The binder covered an extended surface on small nuclear ribonucleoprotein E from Liliopsida, an Sm protein of the spliceosome. That surface ran from the N-terminal strand, across the hydrophobic face of a helix, to the strand near the C-terminus. All the structures and changes in binding described here came from a computer model's predictions, and none was observed in an experiment.

The target sequence was: MATTVVQKSMIQPVNLIFKFLQSKRRVQIWLFDHKNIIMEGHILGFDEYMNMVLDDAIKVNVKTNTRISLGRILLKGDNVTLVMIMKDSSETKGK

The starting design, a 63-residue minibinder, was: DDKIIAIYKPEPGDRVRIWIFYRKGEYLMLFFFTANATEEEAEEAAFKSVEKAKEIADEVLSN

A model of the two together, with the target as the first chain:
Amino acid sequence: MATTVVQKSMIQPVNLIFKFLQSKRRVQIWLFDHKNIIMEGHILGFDEYMNMVLDDAIKVNVKTNTRISLGRILLKGDNVTLVMIMKDSSETKGK
Amino acid sequence: DDKIIAIYKPEPGDRVRIWIFYRKGEYLMLFFFTANATEEEAEEAAFKSVEKAKEIADEVLSN
Repeated sequence: MATTVVQKSMIQPVNLIFKFLQSKRRVQIWLFDHKNIIMEGHILGFDEYMNMVLDDAIKVNVKTNTRISLGRILLKGDNVTLVMIMKDSSETKGK
Repeated sequence: DDKIIAIYKPEPGDRVRIWIFYRKGEYLMLFFFTANATEEEAEEAAFKSVEKAKEIADEVLSN
């Protein structure tokens, strides 16, 4: 059972989200209407409209396991549904 | 261990922006939704988005 908190905000949390996402080496991004396609990359930029610049981006088709390198790309915010991060194996702690 | 935090902000033109932070197992998932809803309907739209996020998470992690 998940604990759920729903809260109205007077401001957009964009700066906090960006700093958190940029700290991750790589993220997986799932796009609207592309159920078998993810984009993997490092977030270099993020704005209040959820537009994202990914560096070293790789397009992955999870059904066919096909990977295509795209380099540096811009993802429009209205196409992004989910940003996913594996907590333990994908993070580099400053140990 | 599972936790969901949804933050919503009503916007002009009967739009609501919704950010969902969903910790599930080994993953942190961030969802970005926009809903067509009045300010009076905004909280309900956020809860509906939470249910949508749970559905998507289950589908994504079922593989």

The binder's first strand paired with the target's backbone from T3 to S9, and its third strand ran along target T81 to I85. Its middle strand faced target Q12, P13 and I17. In each round, a script mutated the best design so far, the parent, and the variant was compared with it.

Round one introduced I4F/M29F and was inferior by the score. Binder F4 still lay against target A2 and T4 with its backbone hydrogen bonds intact, and F29 met target L82 and M84 as the methionine had. The larger rings found no new partners, but the contacts did not explain the decline.

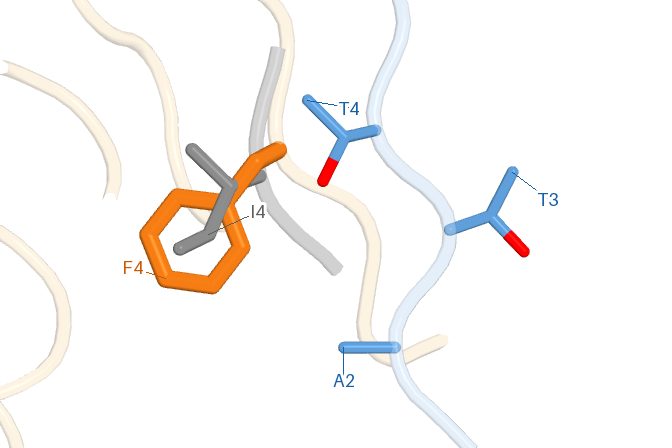
I4F beside target A2, T3 and T4, with the old side chain in gray, the new one in orange and target residues in blue. Dashes in these pictures mark polar contacts in a single prediction; only those that persist from model to model count as bonds in the text.

Round two, I4S/E26N/M29W/V60Y, was far inferior by the score. The model could not place this variant reliably. In the parent, I4, M29 and V60 had made nonpolar contacts, the latter two sharing target M84. Enlarging both may have crowded that spot, though no mutation was tested alone.

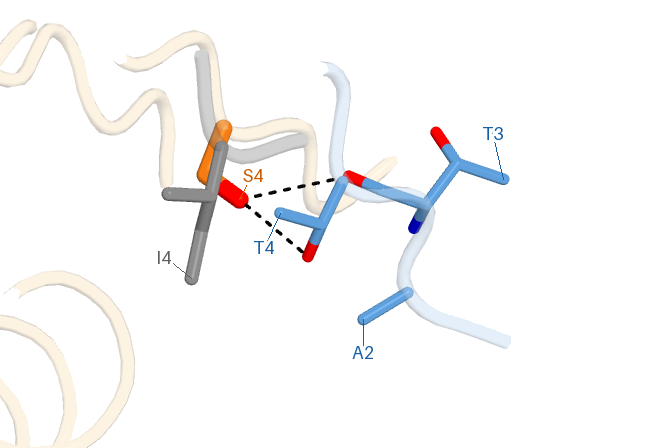
I4S with target A2, T3 and T4.

In round three, W19R/F32N proved superior by the score. On the middle strand, W19 had rested on target Q12, P13 and I17; the arginine hydrogen-bonded to target Q12 and the E48 backbone, and lay against M50. On the third strand, F32 had touched target M50, M52, V80 and V83. The asparagine kept M50 and the backbone pairing with T81, and added hydrogen bonds to the target backbone at G77 and V80. Binder L30 also gained contact with M50.

Both new side chains are good hydrogen-bond donors, so they plausibly satisfied backbone groups that the aromatic rings had left unpaired. The credit belonged to the pair, and this variant became the parent.

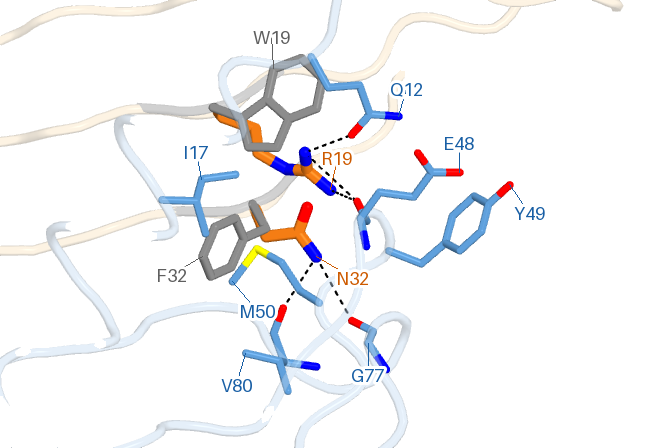
W19R and F32N among target Q12, I17, E48, M50, G77 and V80.

With K3R/L30W/E39D/V50T, round four was far inferior by the score. Binder L30 had sat against target F20 and M50. Tryptophan reached target I17, F46 and V83 but left F20, while binder R19 lost M50, suggesting that the bulky ring disturbed its surroundings. The shorter D39 also gave up the salt bridge to target K8. R3 remained marginal, and T50 settled against target T4.

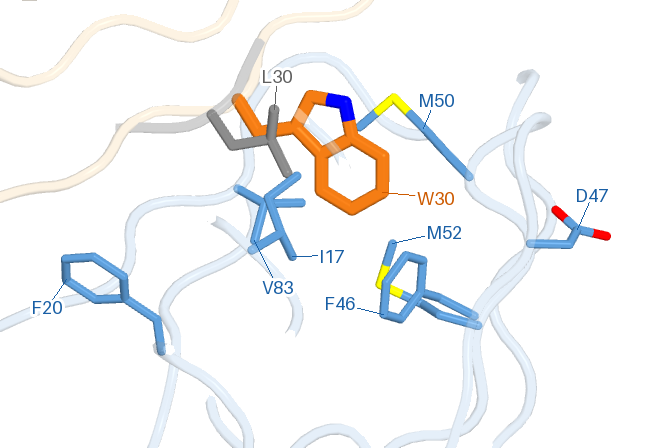
L30W near target I17, F20, F46, M50 and V83.

Round five brought R19Y/E26Y/L28F/E39I, a combination far inferior by the score. No dependable arrangement of the complex emerged. The mutations removed the arginine that bonded to target Q12 and E48 and the charge that paired with target K8, and enlarged the leucine beside target F20. Any of these could have mattered.

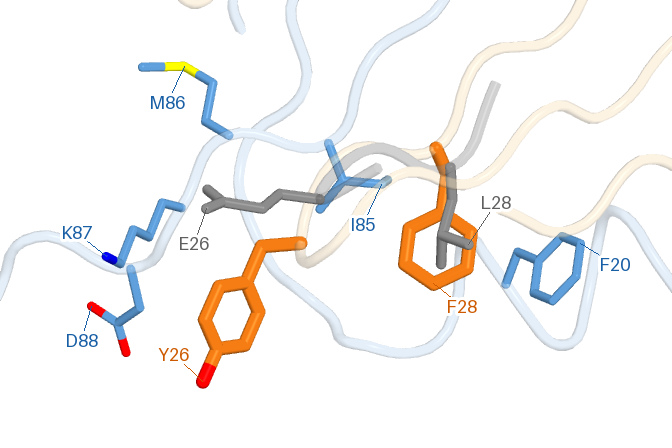
L28F and E26Y near target F20, I85, M86 and K87.

L28Q/F31L, in round six, was far inferior by the score. Binder Q28 kept its backbone pairing with target I85 but lost the leucine's contacts with F20 and K87, whereas L31 still touched target L82. A polar amide was probably a poor substitute for leucine's fit against the phenylalanine, although F31L may have contributed.

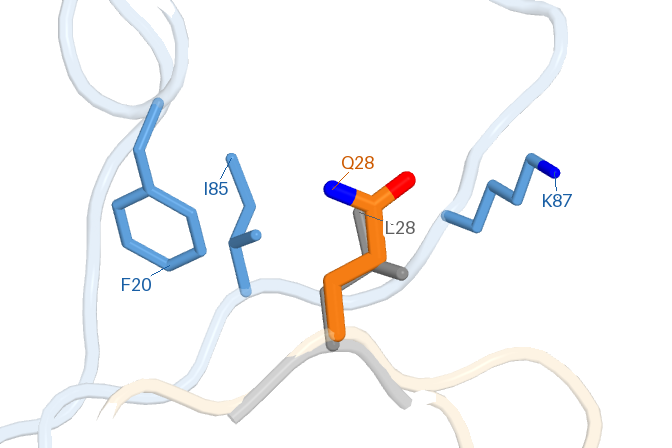
L28Q with target F20, I85 and K87.

For round seven the mutations were K3Q/F21M/I56L/L61W, and the result was far inferior by the score. Its binding mode was uncertain. Binder F21 had covered target P13, L16 and I17, while the other positions made little or no contact. Losing that flat ring was one possible cause; disturbing the binder's own helix was another.

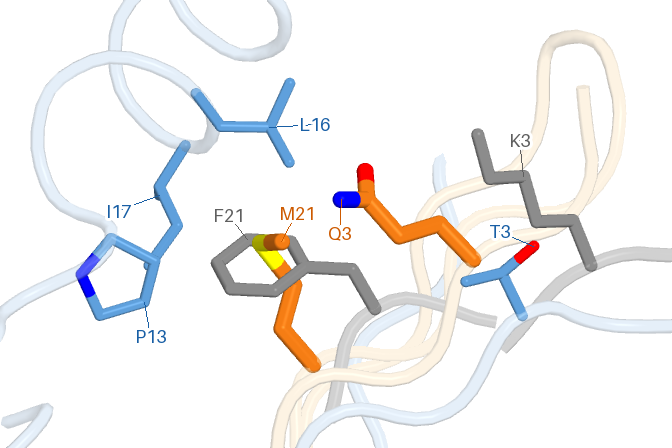
F21M and K3Q with target T3, P13, L16 and I17.

Round eight tried K3Q/I5R/E41Q/N63Q, which was superior by the score. On the first strand, I5 had only grazed target V5, but the long, polar arginine reached a hydrogen bond with target Q7. Binder K9 also picked up target S9. Q3 and Q63 merely brushed the target, and Q41 made no lasting contact. The new hydrogen bond was the most visible explanation, though it was not isolated, and all four mutations passed into the new parent.

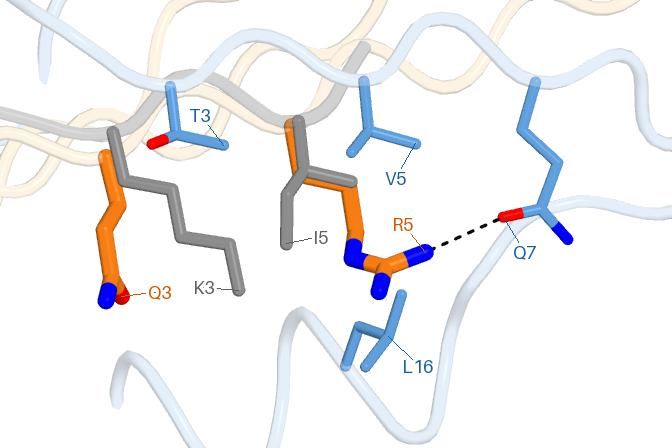
I5R and K3Q beside target T3, V5, Q7 and L16.

The variant in round nine, I7F/K9E/E26P/V60A, was inferior by the score. Binder F7 added target S9 and L16 to the isoleucine's contacts, and E9 traded packing along target S9 to I11 for a hydrogen bond to Q12. However, proline has no backbone amide hydrogen, and the bonds from binder positions 25 and 26 to target K87 disappeared. The small A60 also lost target M84. These losses apparently outweighed the gains.

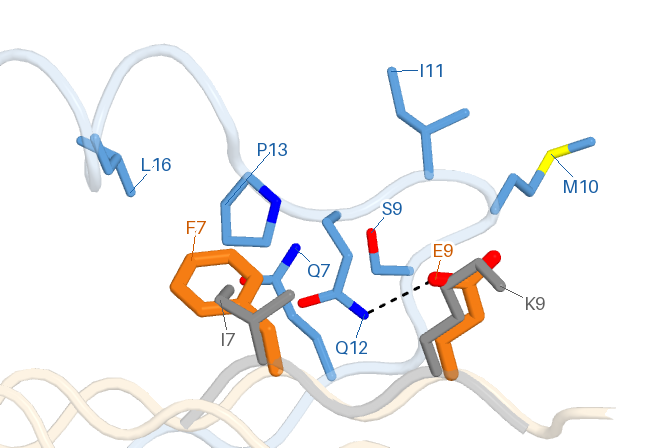
I7F and K9E along target Q7, S9, M10, I11, Q12, P13 and L16.

Round ten, with G25E/L28I/F31W/F33A, came out far inferior by the score. The model offered no trustworthy placement. Binder G25 had bonded to target K87 from a loop, where glycine's flexibility may have helped, and L28 and F31 had rested on target F20 and L82. Keeping those two hydrophobic was not enough in this combination.

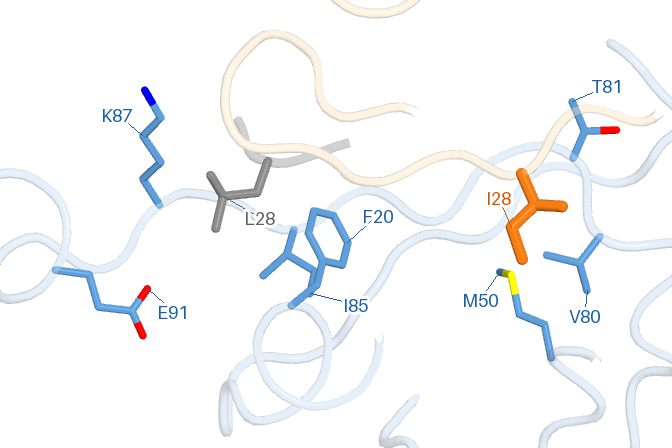
L28I, with the variant laid onto the parent's pose, near target F20, I85 and K87.

R5A/A6R/G25S/N32D made round eleven far inferior by the score. The complex was too uncertain to read. Alanine could not reproduce the bond from binder R5 to target Q7, and aspartate lacks the donor group with which N32 had presumably bound the target backbone at G77 and V80. A long arginine also replaced the small alanine against target V6, so the cause remained open.

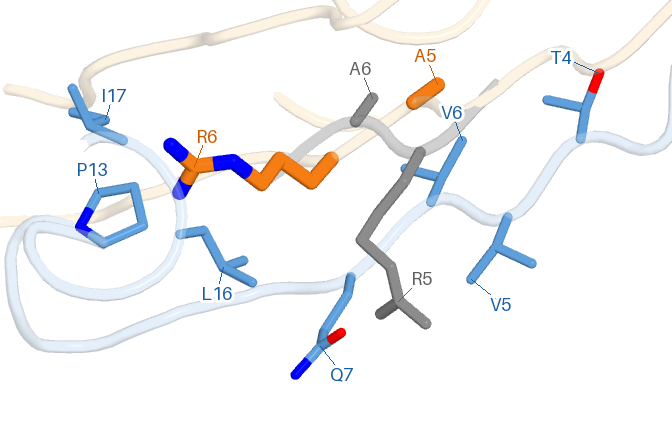
A6R and R5A, with the variant laid onto the parent's pose, beside target T4, V5, V6 and Q7.

In round twelve, Y8T/E26K/F33Q/K54R was far inferior by the score. Binder T8 kept the backbone bonds to target Q7 and S9 but lost the tyrosine's packing across V6, Q7 and K8. Neighboring binder A6 and K9 shed contacts too, despite small gains elsewhere. K26 retained its backbone bond to target K87, and positions 33 and 54 stayed peripheral. Strand pairing seemed to need well-fitted side chains over it.

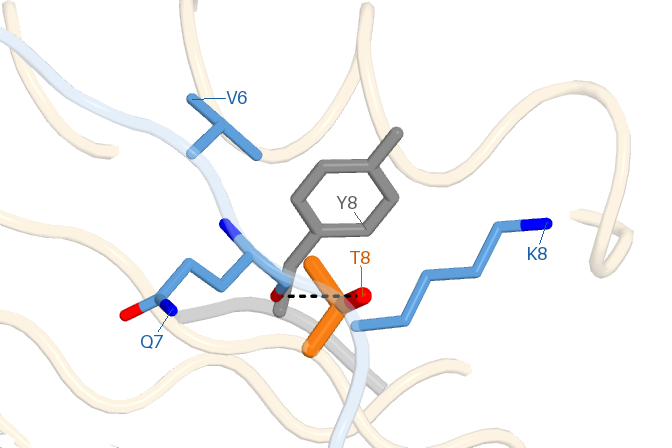
Y8T against target V6, Q7 and K8.

Round thirteen changed D2L/R5W/A6F/P10Q and was far inferior by the score. No convincing complex was predicted. All four positions had lined the target's N-terminal strand, from A2 to K8. Tryptophan displaced the arginine bonded to target Q7, and phenylalanine may have been too large beside target V6.

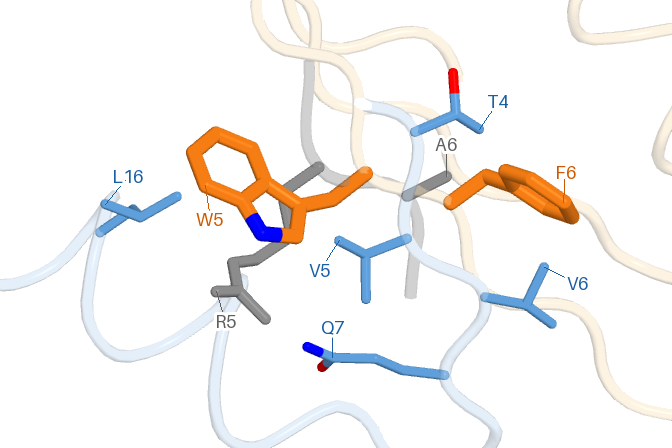
A6F and R5W with target T4, V5, V6, Q7 and L16.

I7S/R17H/L30M/L61F followed in round fourteen, far inferior by the score. The binder's position could not be settled. In the parent, I7 had touched target Q7 and P13, L30 had met target F20 and M50, and R17 had formed a salt bridge with target D78. Histidine, shorter and mostly uncharged, was unlikely to keep that bridge, but the effects could not be separated.

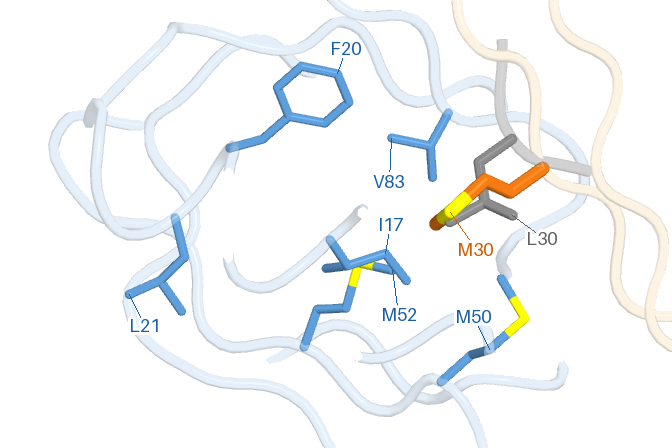
L30M among target I17, F20, L21, M50, M52 and V83.

Round fifteen paired A6R/R17K, and the variant was far inferior by the score. Again there was no reliable structure. Lysine preserved the positive charge facing target D78, so suspicion fell more on binder position 6, where each enlargement had accompanied an uncertain complex. The space beside target V6 was probably tight, although lysine also lacks arginine's hydrogen-bonding geometry.

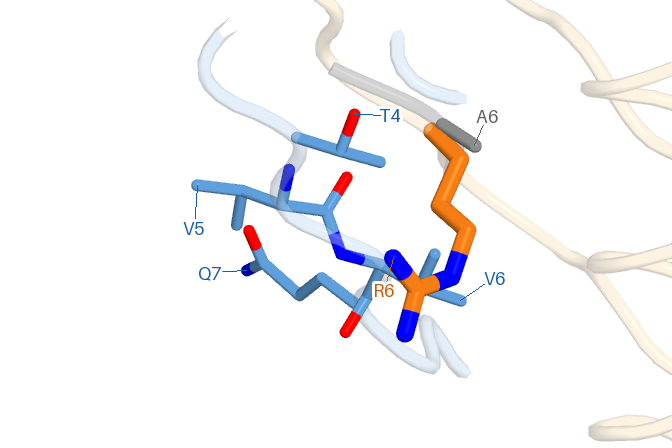
A6R, with the variant laid onto the parent's pose, next to target T4, V5, V6 and Q7.

Far inferior by the score was the verdict on E26G/F33N in round sixteen. Binder positions 25 and 26 lost their backbone bonds to target K87, and L28 lost its contact there as well. Glycine may have loosened the loop. F33 had only skimmed target T81, but replacing it could have affected the binder's own fold.

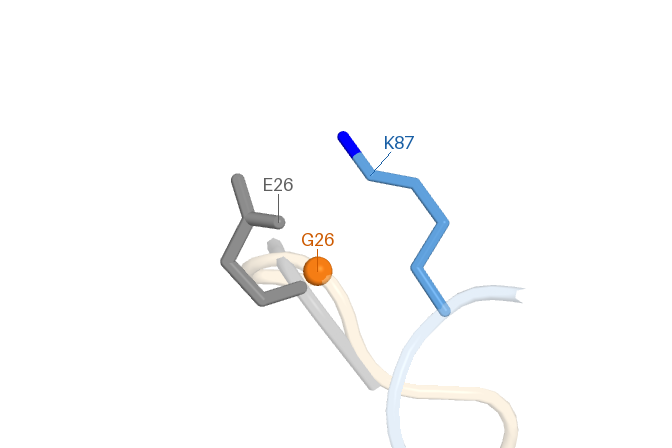
E26G beside target K87.

Round seventeen, Y8W/M29N, was far inferior by the score. It left the binding mode unresolved. Each mutation altered one of the paired strands: a larger ring replaced the tyrosine over target V6 to K8, and a short amide replaced the methionine on target L82 and M84. Both sites may have depended on a particular shape.

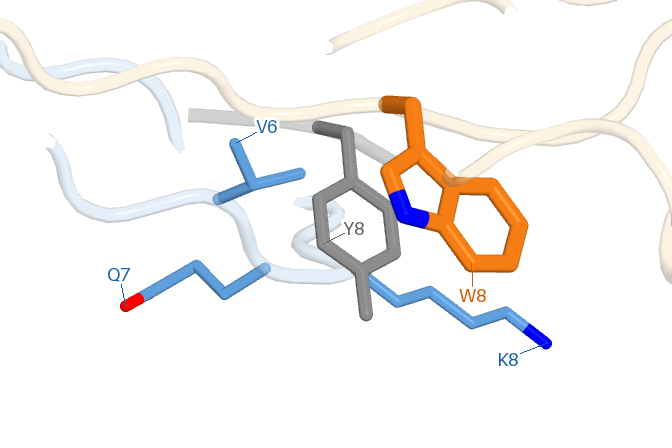
Y8W over target V6, Q7 and K8.

In round eighteen, R5F/K9N/R17H/N32S was inferior by the score. Binder F5 exchanged the hydrogen bond to target Q7 for packing on V5, Q7 and L16, while N9 swapped packing for bonds to the target backbone at S9 and M10. H17 lost the salt bridge to target D78. S32 kept target M50 and T81 but no longer bonded to G77 and V80, perhaps because serine was too short. The new contacts apparently did not repay the lost polar ones.

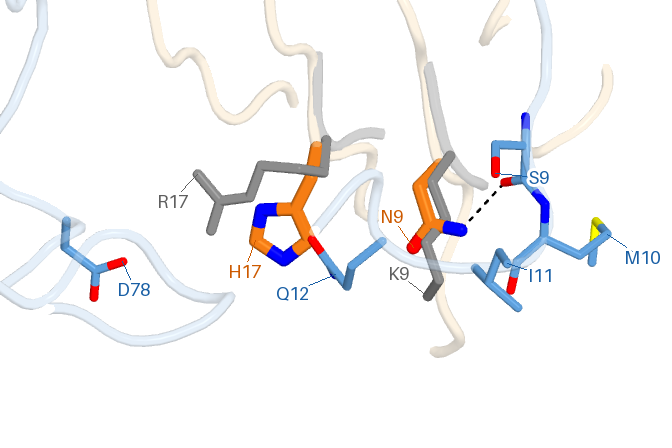
K9N and R17H near target S9, M10, I11, Q12 and D78.

Round nineteen substituted L30K/F31M and was far inferior by the score. The model gave no credible placement. Lysine put a charge where binder L30 had met target F20 and M50, and methionine removed the ring against target L82. Since tryptophan and methionine at position 30 had also appeared in inferior variants, that site may have suited leucine's shape as well as its hydrophobicity.

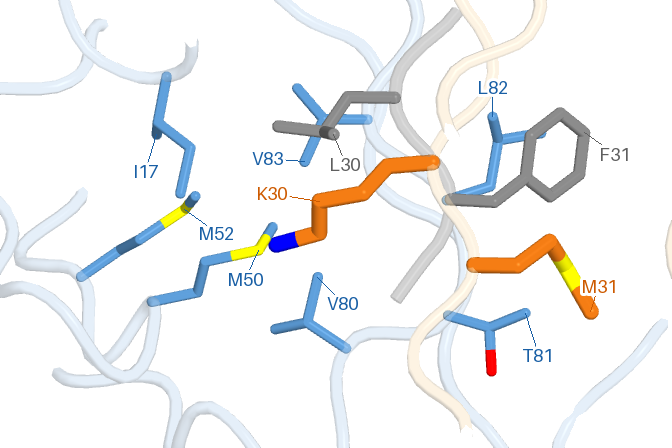
L30K and F31M, with the variant laid onto the parent's pose, near target I17, M50, L82 and V83.

The best design overall was the parent from round eight, carrying K3Q/I5R/W19R/F32N/E41Q/N63Q. It was far superior to the start by the score, and its interface was predicted with confidence.

Its sequence was: DDQIRAIYKPEPGDRVRIRIFYRKGEYLMLFNFTANATEEQAEEAAFKSVEKAKEIADEVLSQ

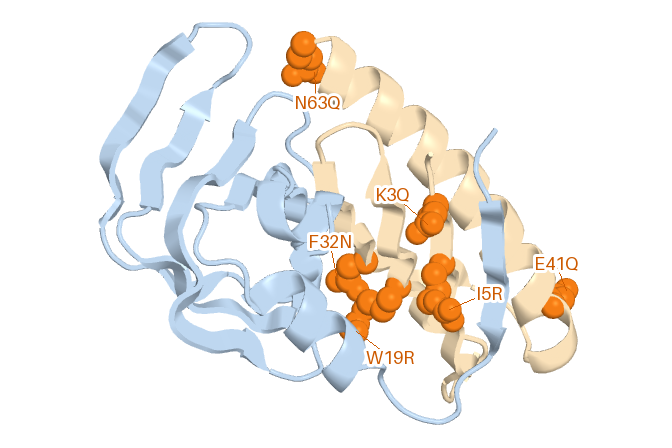
The whole final complex, with the target in pale blue, the binder in pale orange and side chains that differ from the start as orange spheres.

What, then, did this target want? The predictions favored a binder that paired backbones with both target strands, T3 to S9 and T81 to I85, and held target K87 through the loop at binder G25 and E26. Along the first strand, they favored a small alanine at binder position 6 and a tyrosine at 8. In the hydrophobic center, they favored binder F21 on the target helix, L28 and L30 against target F20, and M29 and F31 over target L82.

Around that center, the model preferred polar side chains that reached specific partners: binder R5 to target Q7, R17 to D78, R19 to Q12 and the E48 backbone, N32 to the G77 and V80 backbone, and E39 to K8. Because mutations always came in groups, each preference remained an inference. The predictions argued against bulk at binder position 6, replacing the leucines at 28 and 30, glycine or proline at 26, and shortening the side chains that made those polar links.